The target is a STAS-like domain-containing protein from Bacillales.

Target sequence: MVITVSVLDYVDSCYSNDDGAVVFEIIDSLLNKKNKVIVSFEGINSITSSFTNTAFVELIKKYDMDFVKQNLSFVKSNKAINQMIKSRFDFFSNNLQCV

Starting nanobody, numbered sequentially along the chain: QVQLVESGGGLVQAGGSLRLSCAVSGRTSIVKAVGWFRQAPGKEREFVAGIRRKTGKTYVADSAKGRFTISRDNAKNSVYLQMDSLKPEDTALYYCAAQLLNLDRYVYSEELYNYWGQGTQVTVSS

Computed backbone of the complex, before any changes:
């Protein structure tokens, strides 16, 4: 099933790790049930790296990049939000096992 | 994490009443709906009733309409199922569950409930 999740239904903003943890839990619960998830940023102007890492990069750690790209998408976004997500996904991919 | 604990089950004669309680704890702010489901021996689990946290809108399965009422006490983070005019067919293990999705059409779908209680037994004798 394809399910749309509006971020403002669950958090007031996309700033903190706590905000990210709430969004992660919602998405994770749906992906575990074999749903595809659409995340809507309607009403959100910007997101932080702290939020993005906690909400979305942690999903890549759990499900891998290919799975996330196939089963998670974003709507009602903007250029700043898209650039933040891409930046954090690229950073994670380029820095796997750097130690 | 969200935890749910059911209580109020028991043995009752046909035509009688019971009130089930569901105590919700943990990260309760993410819970958008609470639903009651039941499973009779040898049958699939089925939706009984649900309530939206924010609006208080209620949903009741056709088999329970007019007999069961769902309600919520926000101060206690609790949801109640008042079951009146009980029939032997209502005998089942009753579960409460928490849904994190904010769309009315999802209330009926047990696959979209993320956290479940352990259940409380309701037995209706004739």
């Amino acid at each position: 099933m394809v399910i749309t999740v509006s971020v403002l239904d669950y958090v007031d903003s996309c700033y903190s790790n706590d905000d990210g943890a709430v969004v992660f839990e919602i998405i994770d619960s749906l992906l575990n049930k074999k749903n595809k998830v659409i995340v809507s940023f309607e009403g959100i102007n910007s997101i932080t790296s702290s939020f993005t890492n906690t909400a979305f990069v942690e999903l890549i750690k759990k499900y891998d990049m290919d799975f996330v790209k196939q089963n998670l998408s974003f709507v009602k976004s903007n250029k700043a939000i898209n650039q933040m997500i891409k930046s954090r996904f690229d950073f994670f991919s380029n820095n796997l096992q750097c130690v | 994490q969200v935890q749910l604990v059911e209580s109020g089950g028991g043995l009752v004669q046909a035509g009688g009443s019971l009130r089930l309680s569901c105590a919700v704890s943990g990260r309760t702010s993410i819970v958008k709906a609470v639903g009651w489901f039941r499973q009779a021996p040898g049958k699939e689990r089925e939706f009984v009733a649900g309530i939206r946290r924010k609006t208080g809108k209620t949903y009741v399965a056709d088999s329970a309409k007019g007999r069961f009422t769902i309600s919520r006490d926000n101060a206690k983070n609790s949801v109640y199922l008042q079951m009146d005019s009980l029939k032997p067919e209502d005998t089942a293990l009753y579960y409460c569950a928490a849904q994190l999705l904010n769309l009315d059409r999802y209330v009926y779908s047990e696959e979209l409930y993320n956290y479940w209680g352990q259940g409380t037994q309701v037995t209706v004798s004739s």

All structures and binding outcomes here are computed predictions, with no experiment behind them.

## Design 1

Q: The binder's Y106, in CDR3, grazes target M1 and I3. Is Y106→I predicted to favour binding or disfavour it?

A: Disfavour it. The variant cannot be placed confidently on the target. Even a lightly touching ring may supply reach that isoleucine lacks.

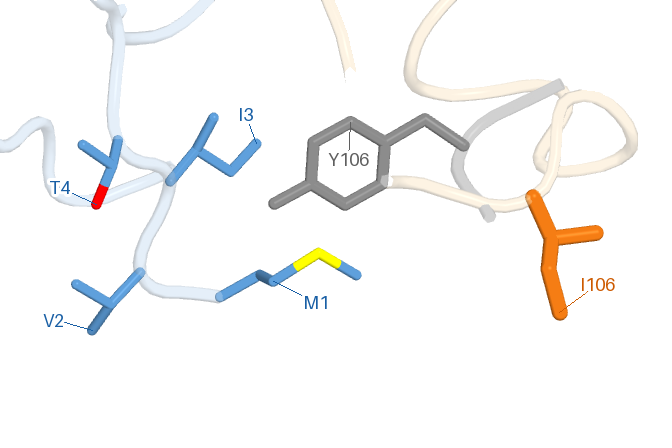
Y106→I overlaid on the parent pose near target M1 and I3, with the old side chain gray, the new one orange and target residues blue. Each close-up shows one of several predicted models, with close polar atoms joined by dashes; a bond that most other predictions lack is treated as absent in the text.

## Design 2

Q: The binder's I30, in CDR1, rests against target E25 and I26. Is my colleague right to expect I30→N to bind more poorly than the parent sequence?

A: Yes, the prediction agrees. No reliable pose emerges. Polar asparagine is probably a poor substitute for a hydrophobic side chain lying against this helix.

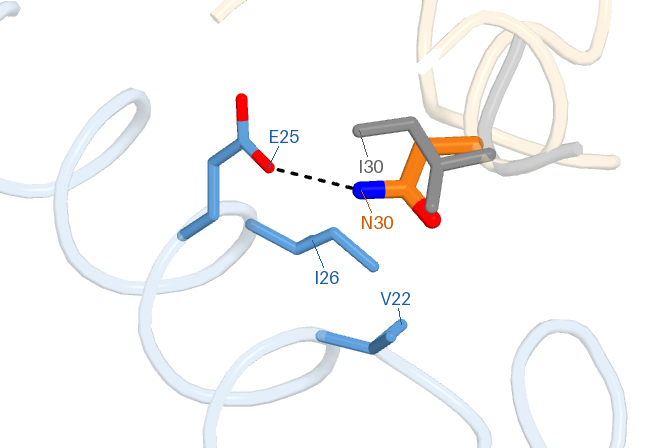
I30→N near target V22, E25 and I26.

## Design 3

Q: At the same site beside target E25 and I26, is I30→K modelled as a weaker or stronger partner?

A: Weaker, it appears, with an uncertain pose. Lysine could in principle pair with E25, but both substitutions suggest that nonpolar packing matters more here.

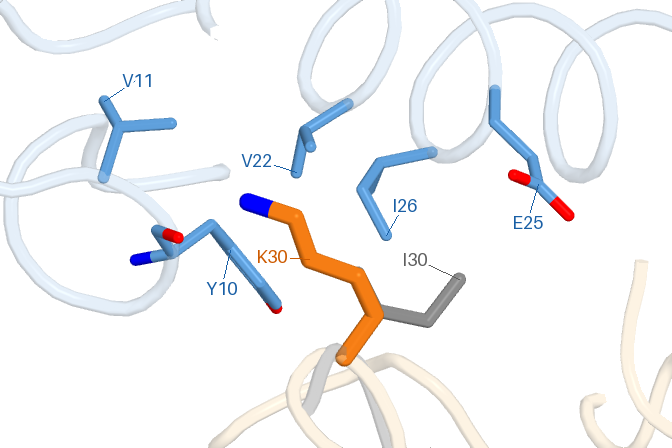
I30→K overlaid on the parent pose near target E25 and I26.

## Design 4

Q: The binder's Y115, in CDR3, hydrogen-bonds to target E25. How would predicted binding shift with Y115→E?

A: It would likely weaken. The binding mode is unresolved, but replacing a hydrogen-bond donor with a carboxylate plausibly turns attraction to E25 into repulsion.

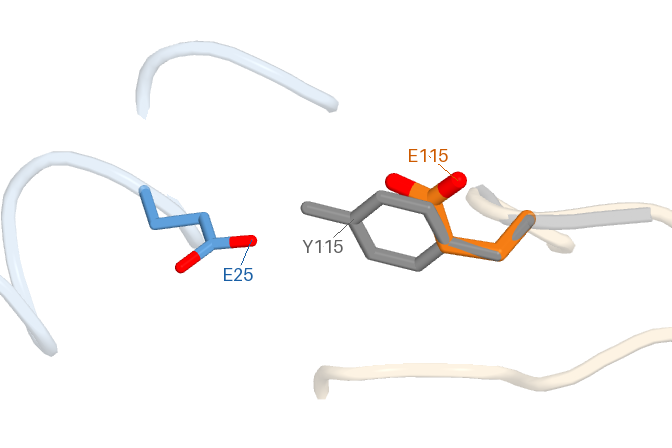
Y115→E overlaid on the parent pose near target E25.

## Design 5

Q: The binder's Y113, in CDR3, lightly touches target K33. Does Y113→R reduce predicted affinity?

A: Yes, it seems to decrease, and no dependable pose is found. Arginine may bring an unwelcome positive charge close to the lysine.

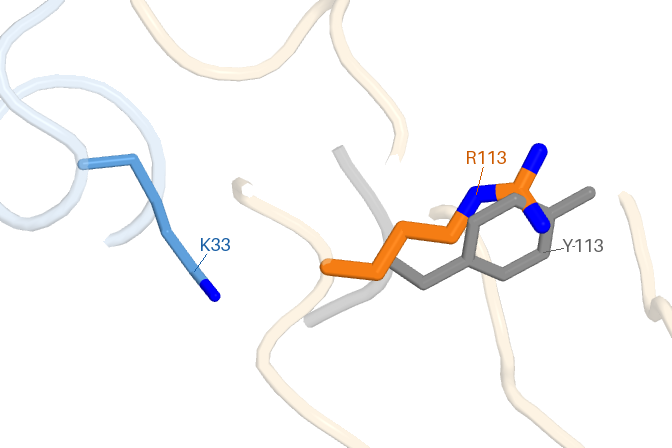
Y113→R overlaid on the parent pose near target K33.

## Design 6

Q: The binder's L112, in CDR3, lies against target M1. Is L112→P expected to weaken or strengthen the binder's grip?

A: Weaken it. The variant's placement is uncertain. Proline restricts the backbone and removes its amide hydrogen, which may distort this part of the loop.

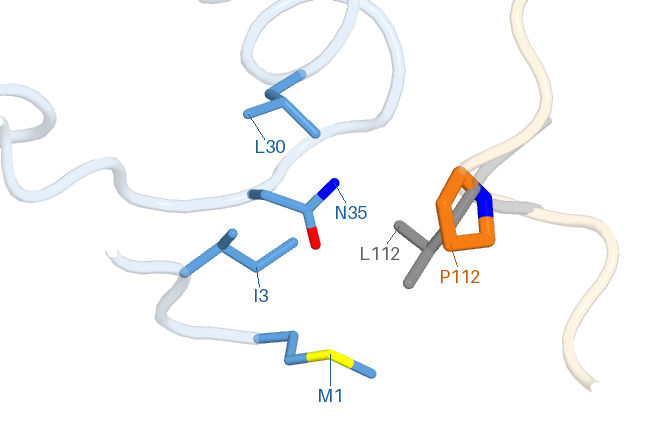
L112→P overlaid on the parent pose near target M1 and I3.

## Design 7

Q: The binder's E111, in CDR3, just reaches target K33. Does E111→R favour or disfavour modelled binding?

A: Disfavours it, leaving no trustworthy pose. Reversing the charge probably exchanges a mild attraction to K33 for repulsion.

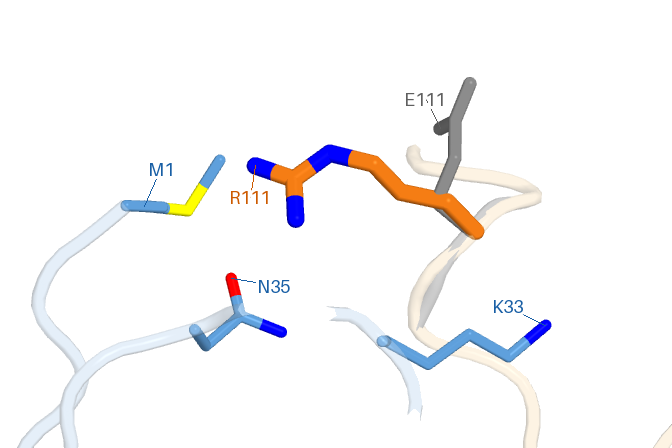
E111→R overlaid on the parent pose near target K33 and N35.

## Design 8

Q: Returning to the binder's L112, against target M1, is my colleague right to predict that L112→R binds more poorly than the parent sequence?

A: No, predicted binding is comparable, although the pose is doubtful. Arginine's long aliphatic stem may stand in for leucine without constraining the backbone as proline does. The parent sequence is kept.

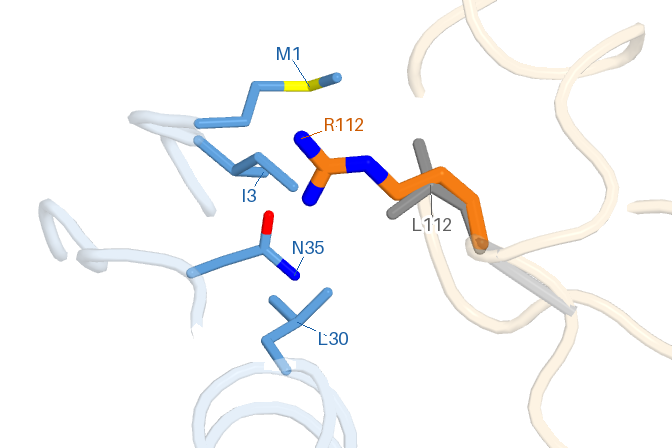
L112→R overlaid on the parent pose near target M1 and I3.

## Design 9

Q: The binder's Y106 still skims target M1 and I3. Is Y106→D a weaker or stronger predicted partner?

A: Weaker, it appears, and without a settled pose. Aspartate suits these nonpolar neighbours poorly. Since isoleucine also loses ground, the ring's size or shape probably matters too.

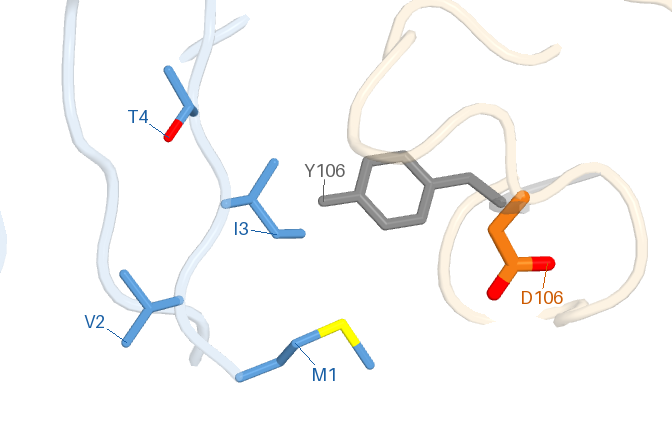
Y106→D overlaid on the parent pose near target M1 and I3.

## Design 10

Q: The binder's L103, in CDR3, has no consistent contact with the target. How would modelled binding shift with L103→E?

A: It would probably strengthen, and L103→E enters the parent sequence. Glutamate makes no consistent contact either, so the interface offers no direct explanation. A charged residue may simply suit an exposed loop position.

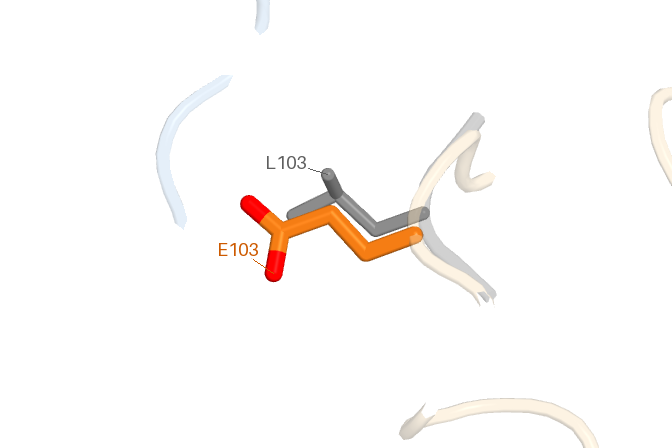
L103→E, with no target residue close enough to be drawn.

## Design 11

Q: The binder's N102, in CDR3, now only brushes target D9 and Y10. Does N102→P reduce computed affinity?

A: No, it seems to increase, and the mutation is carried forward. Proline keeps the same light contacts. It may stiffen the loop in a useful shape beside the binder's L100 and L101.

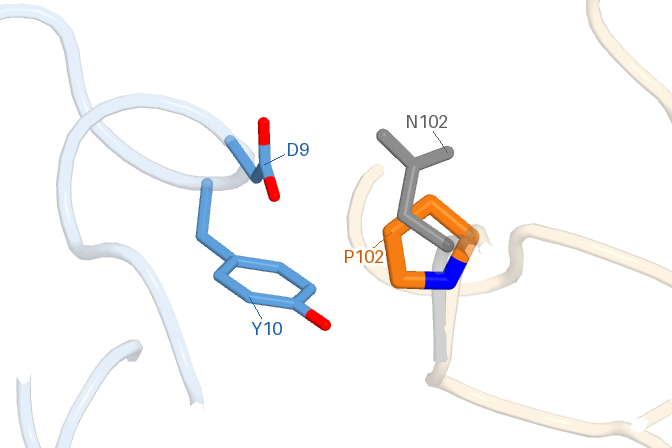
N102→P near target D9 and Y10.

## Design 12

Q: The binder's N114, in CDR3, sits against target S29 and hydrogen-bonds to its backbone. Is N114→F predicted to weaken or strengthen the grip?

A: Neither, the predicted grip is essentially unchanged, so N114 stays. Phenylalanine gives up that bond and leans on target L30 and K33, while the binder's Y115 gains a hydrogen bond to S29. The gains and losses may cancel.

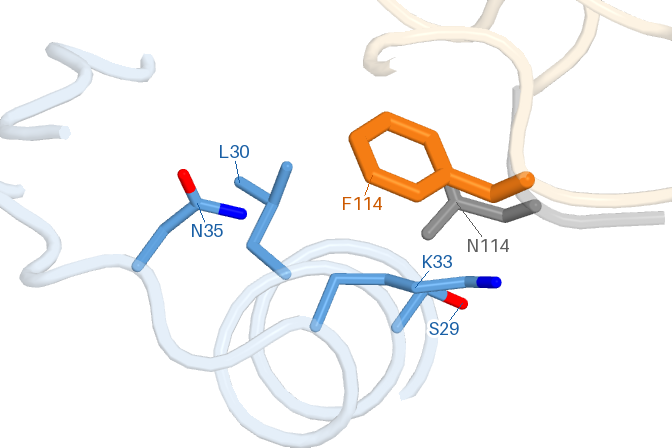
N114→F near target S29, L30 and K33.

## Design 13

Q: The binder's R53, in CDR2, makes no lasting target contact. Is R53→L expected to favour binding or disfavour it?

A: Favour it, and R53→L joins the parent sequence. Leucine makes no lasting contact either, so the benefit is unexplained. An indirect effect on loop shape or overall charge is possible.

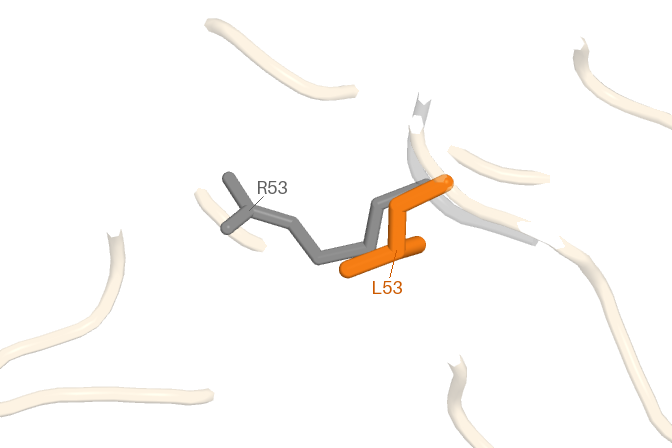
R53→L, with no target residue close enough to be drawn.

## Design 14

Q: The binder's E103 now grazes target T4. Is my colleague right to expect the reversion E103→L to bind more poorly than the parent sequence?

A: Yes, predicted binding is much poorer. Leucine loses the touch on T4, though that seems too little to explain the drop. Glutamate is now preferred in both backgrounds tested, and it stays.

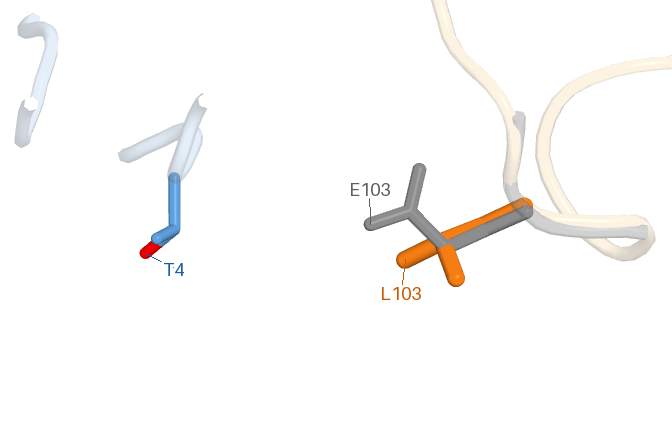
E103→L near target T4.

## Design 15

Q: The binder's N114 still rests on target S29 and bonds to its backbone. Is N114→A modelled as a weaker or stronger partner?

A: Much stronger, it appears, and the mutation is kept. Alanine only skims target S29 and K33, while the binder's Y106 now packs against target I3. A small side chain may let CDR3 settle more closely than asparagine or phenylalanine allows, outweighing the lost hydrogen bond.

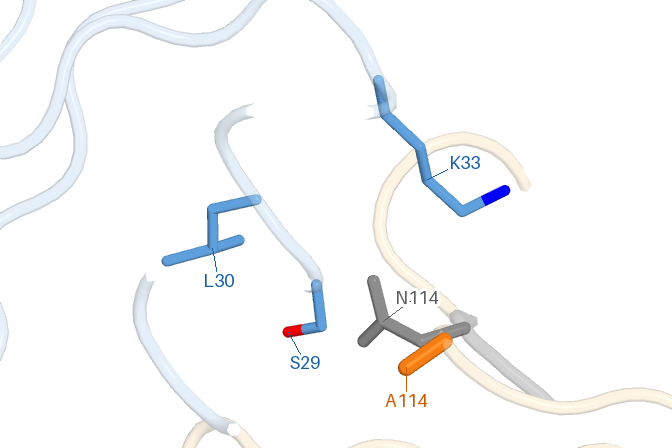
N114→A near target S29, L30 and K33.

## Design 16

Q: The binder's L101, in CDR3, nestles against target I3 and L30. How would predicted binding shift with L101→F?

A: It would likely weaken sharply. Phenylalanine touches the same residues, the binder's Y113 gains a backbone hydrogen bond to target K33, and its Y115 packs against target E25. These contacts do not explain the loss, but the ring may be too bulky for the space between strand and helix.

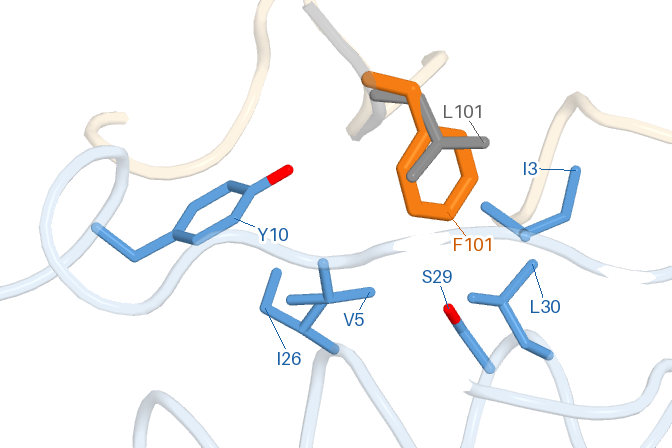
L101→F near target I3, V5, I26 and L30.

## Design 17

Q: The binder's K32, in CDR1, hydrogen-bonds to the backbone of target D9 and lies against Y10. Does K32→S reduce predicted affinity?

A: Yes, it seems to fall steeply. Serine keeps no stable contact, probably because it is too short to reach either partner.

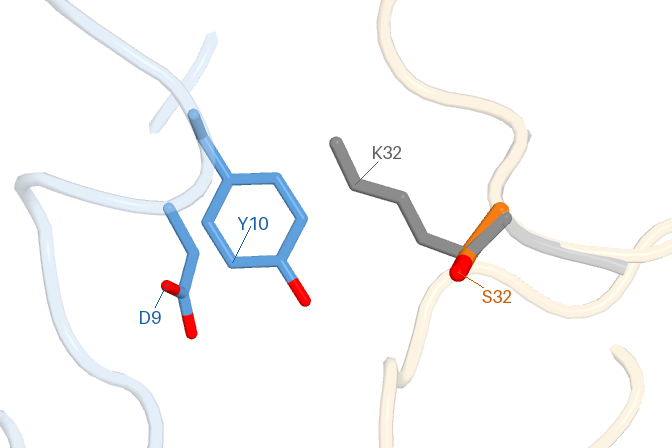
K32→S near target D9 and Y10.

## What the target wants

The best design overall is design 15, carrying R53→L/N102→P/L103→E/N114→A. It is predicted to bind far better than the starting nanobody, with a confidently modelled interface.

Final sequence: QVQLVESGGGLVQAGGSLRLSCAVSGRTSIVKAVGWFRQAPGKEREFVAGIRLKTGKTYVADSAKGRFTISRDNAKNSVYLQMDSLKPEDTALYYCAAQLLPEDRYVYSEELYAYWGQGTQVTVSS

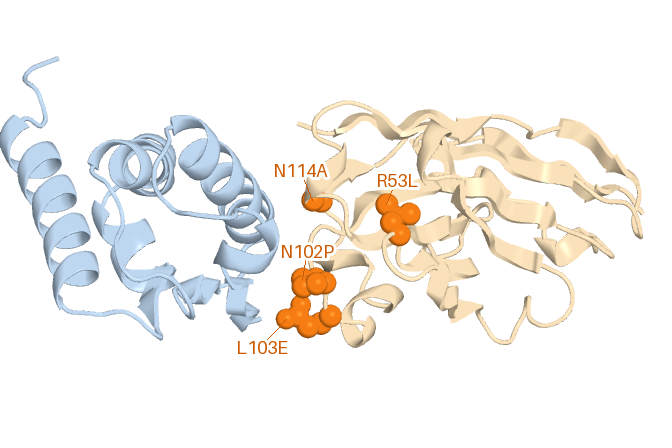
The final complex, with the target pale blue, the binder pale orange and the side chains that differ from the start as orange spheres.

The predictions favour nonpolar packing at the centre. The binder's I30 lies against target Y10, E25 and I26, L100 against I26, and L101 against I3 and L30, where leucine does much better than a larger ring. The binder's Y106 and L112 cover the target's I3, with L112 also reaching M1.

Polar contacts surround this patch. The binder's long K32 reaches the backbone of target D9 and packs on Y10, while the L100 backbone bonds to Y10. Target E25 forms a salt bridge with the binder's R27 and hydrogen bonds with its Y115 and the backbone of Q1. The roles of Q1, R27 and L100 are untested by mutation.

Elsewhere in the binder, the predictions favour a small alanine at 114, proline at 102, glutamate at 103 and leucine at 53, all with little or no direct target contact. They disfavour asparagine or lysine at 30, serine at 32, phenylalanine at 101, leucine at 103, isoleucine or aspartate at 106, proline at 112, glutamate at 115 facing target E25, and arginine at 111 or 113 beside target K33.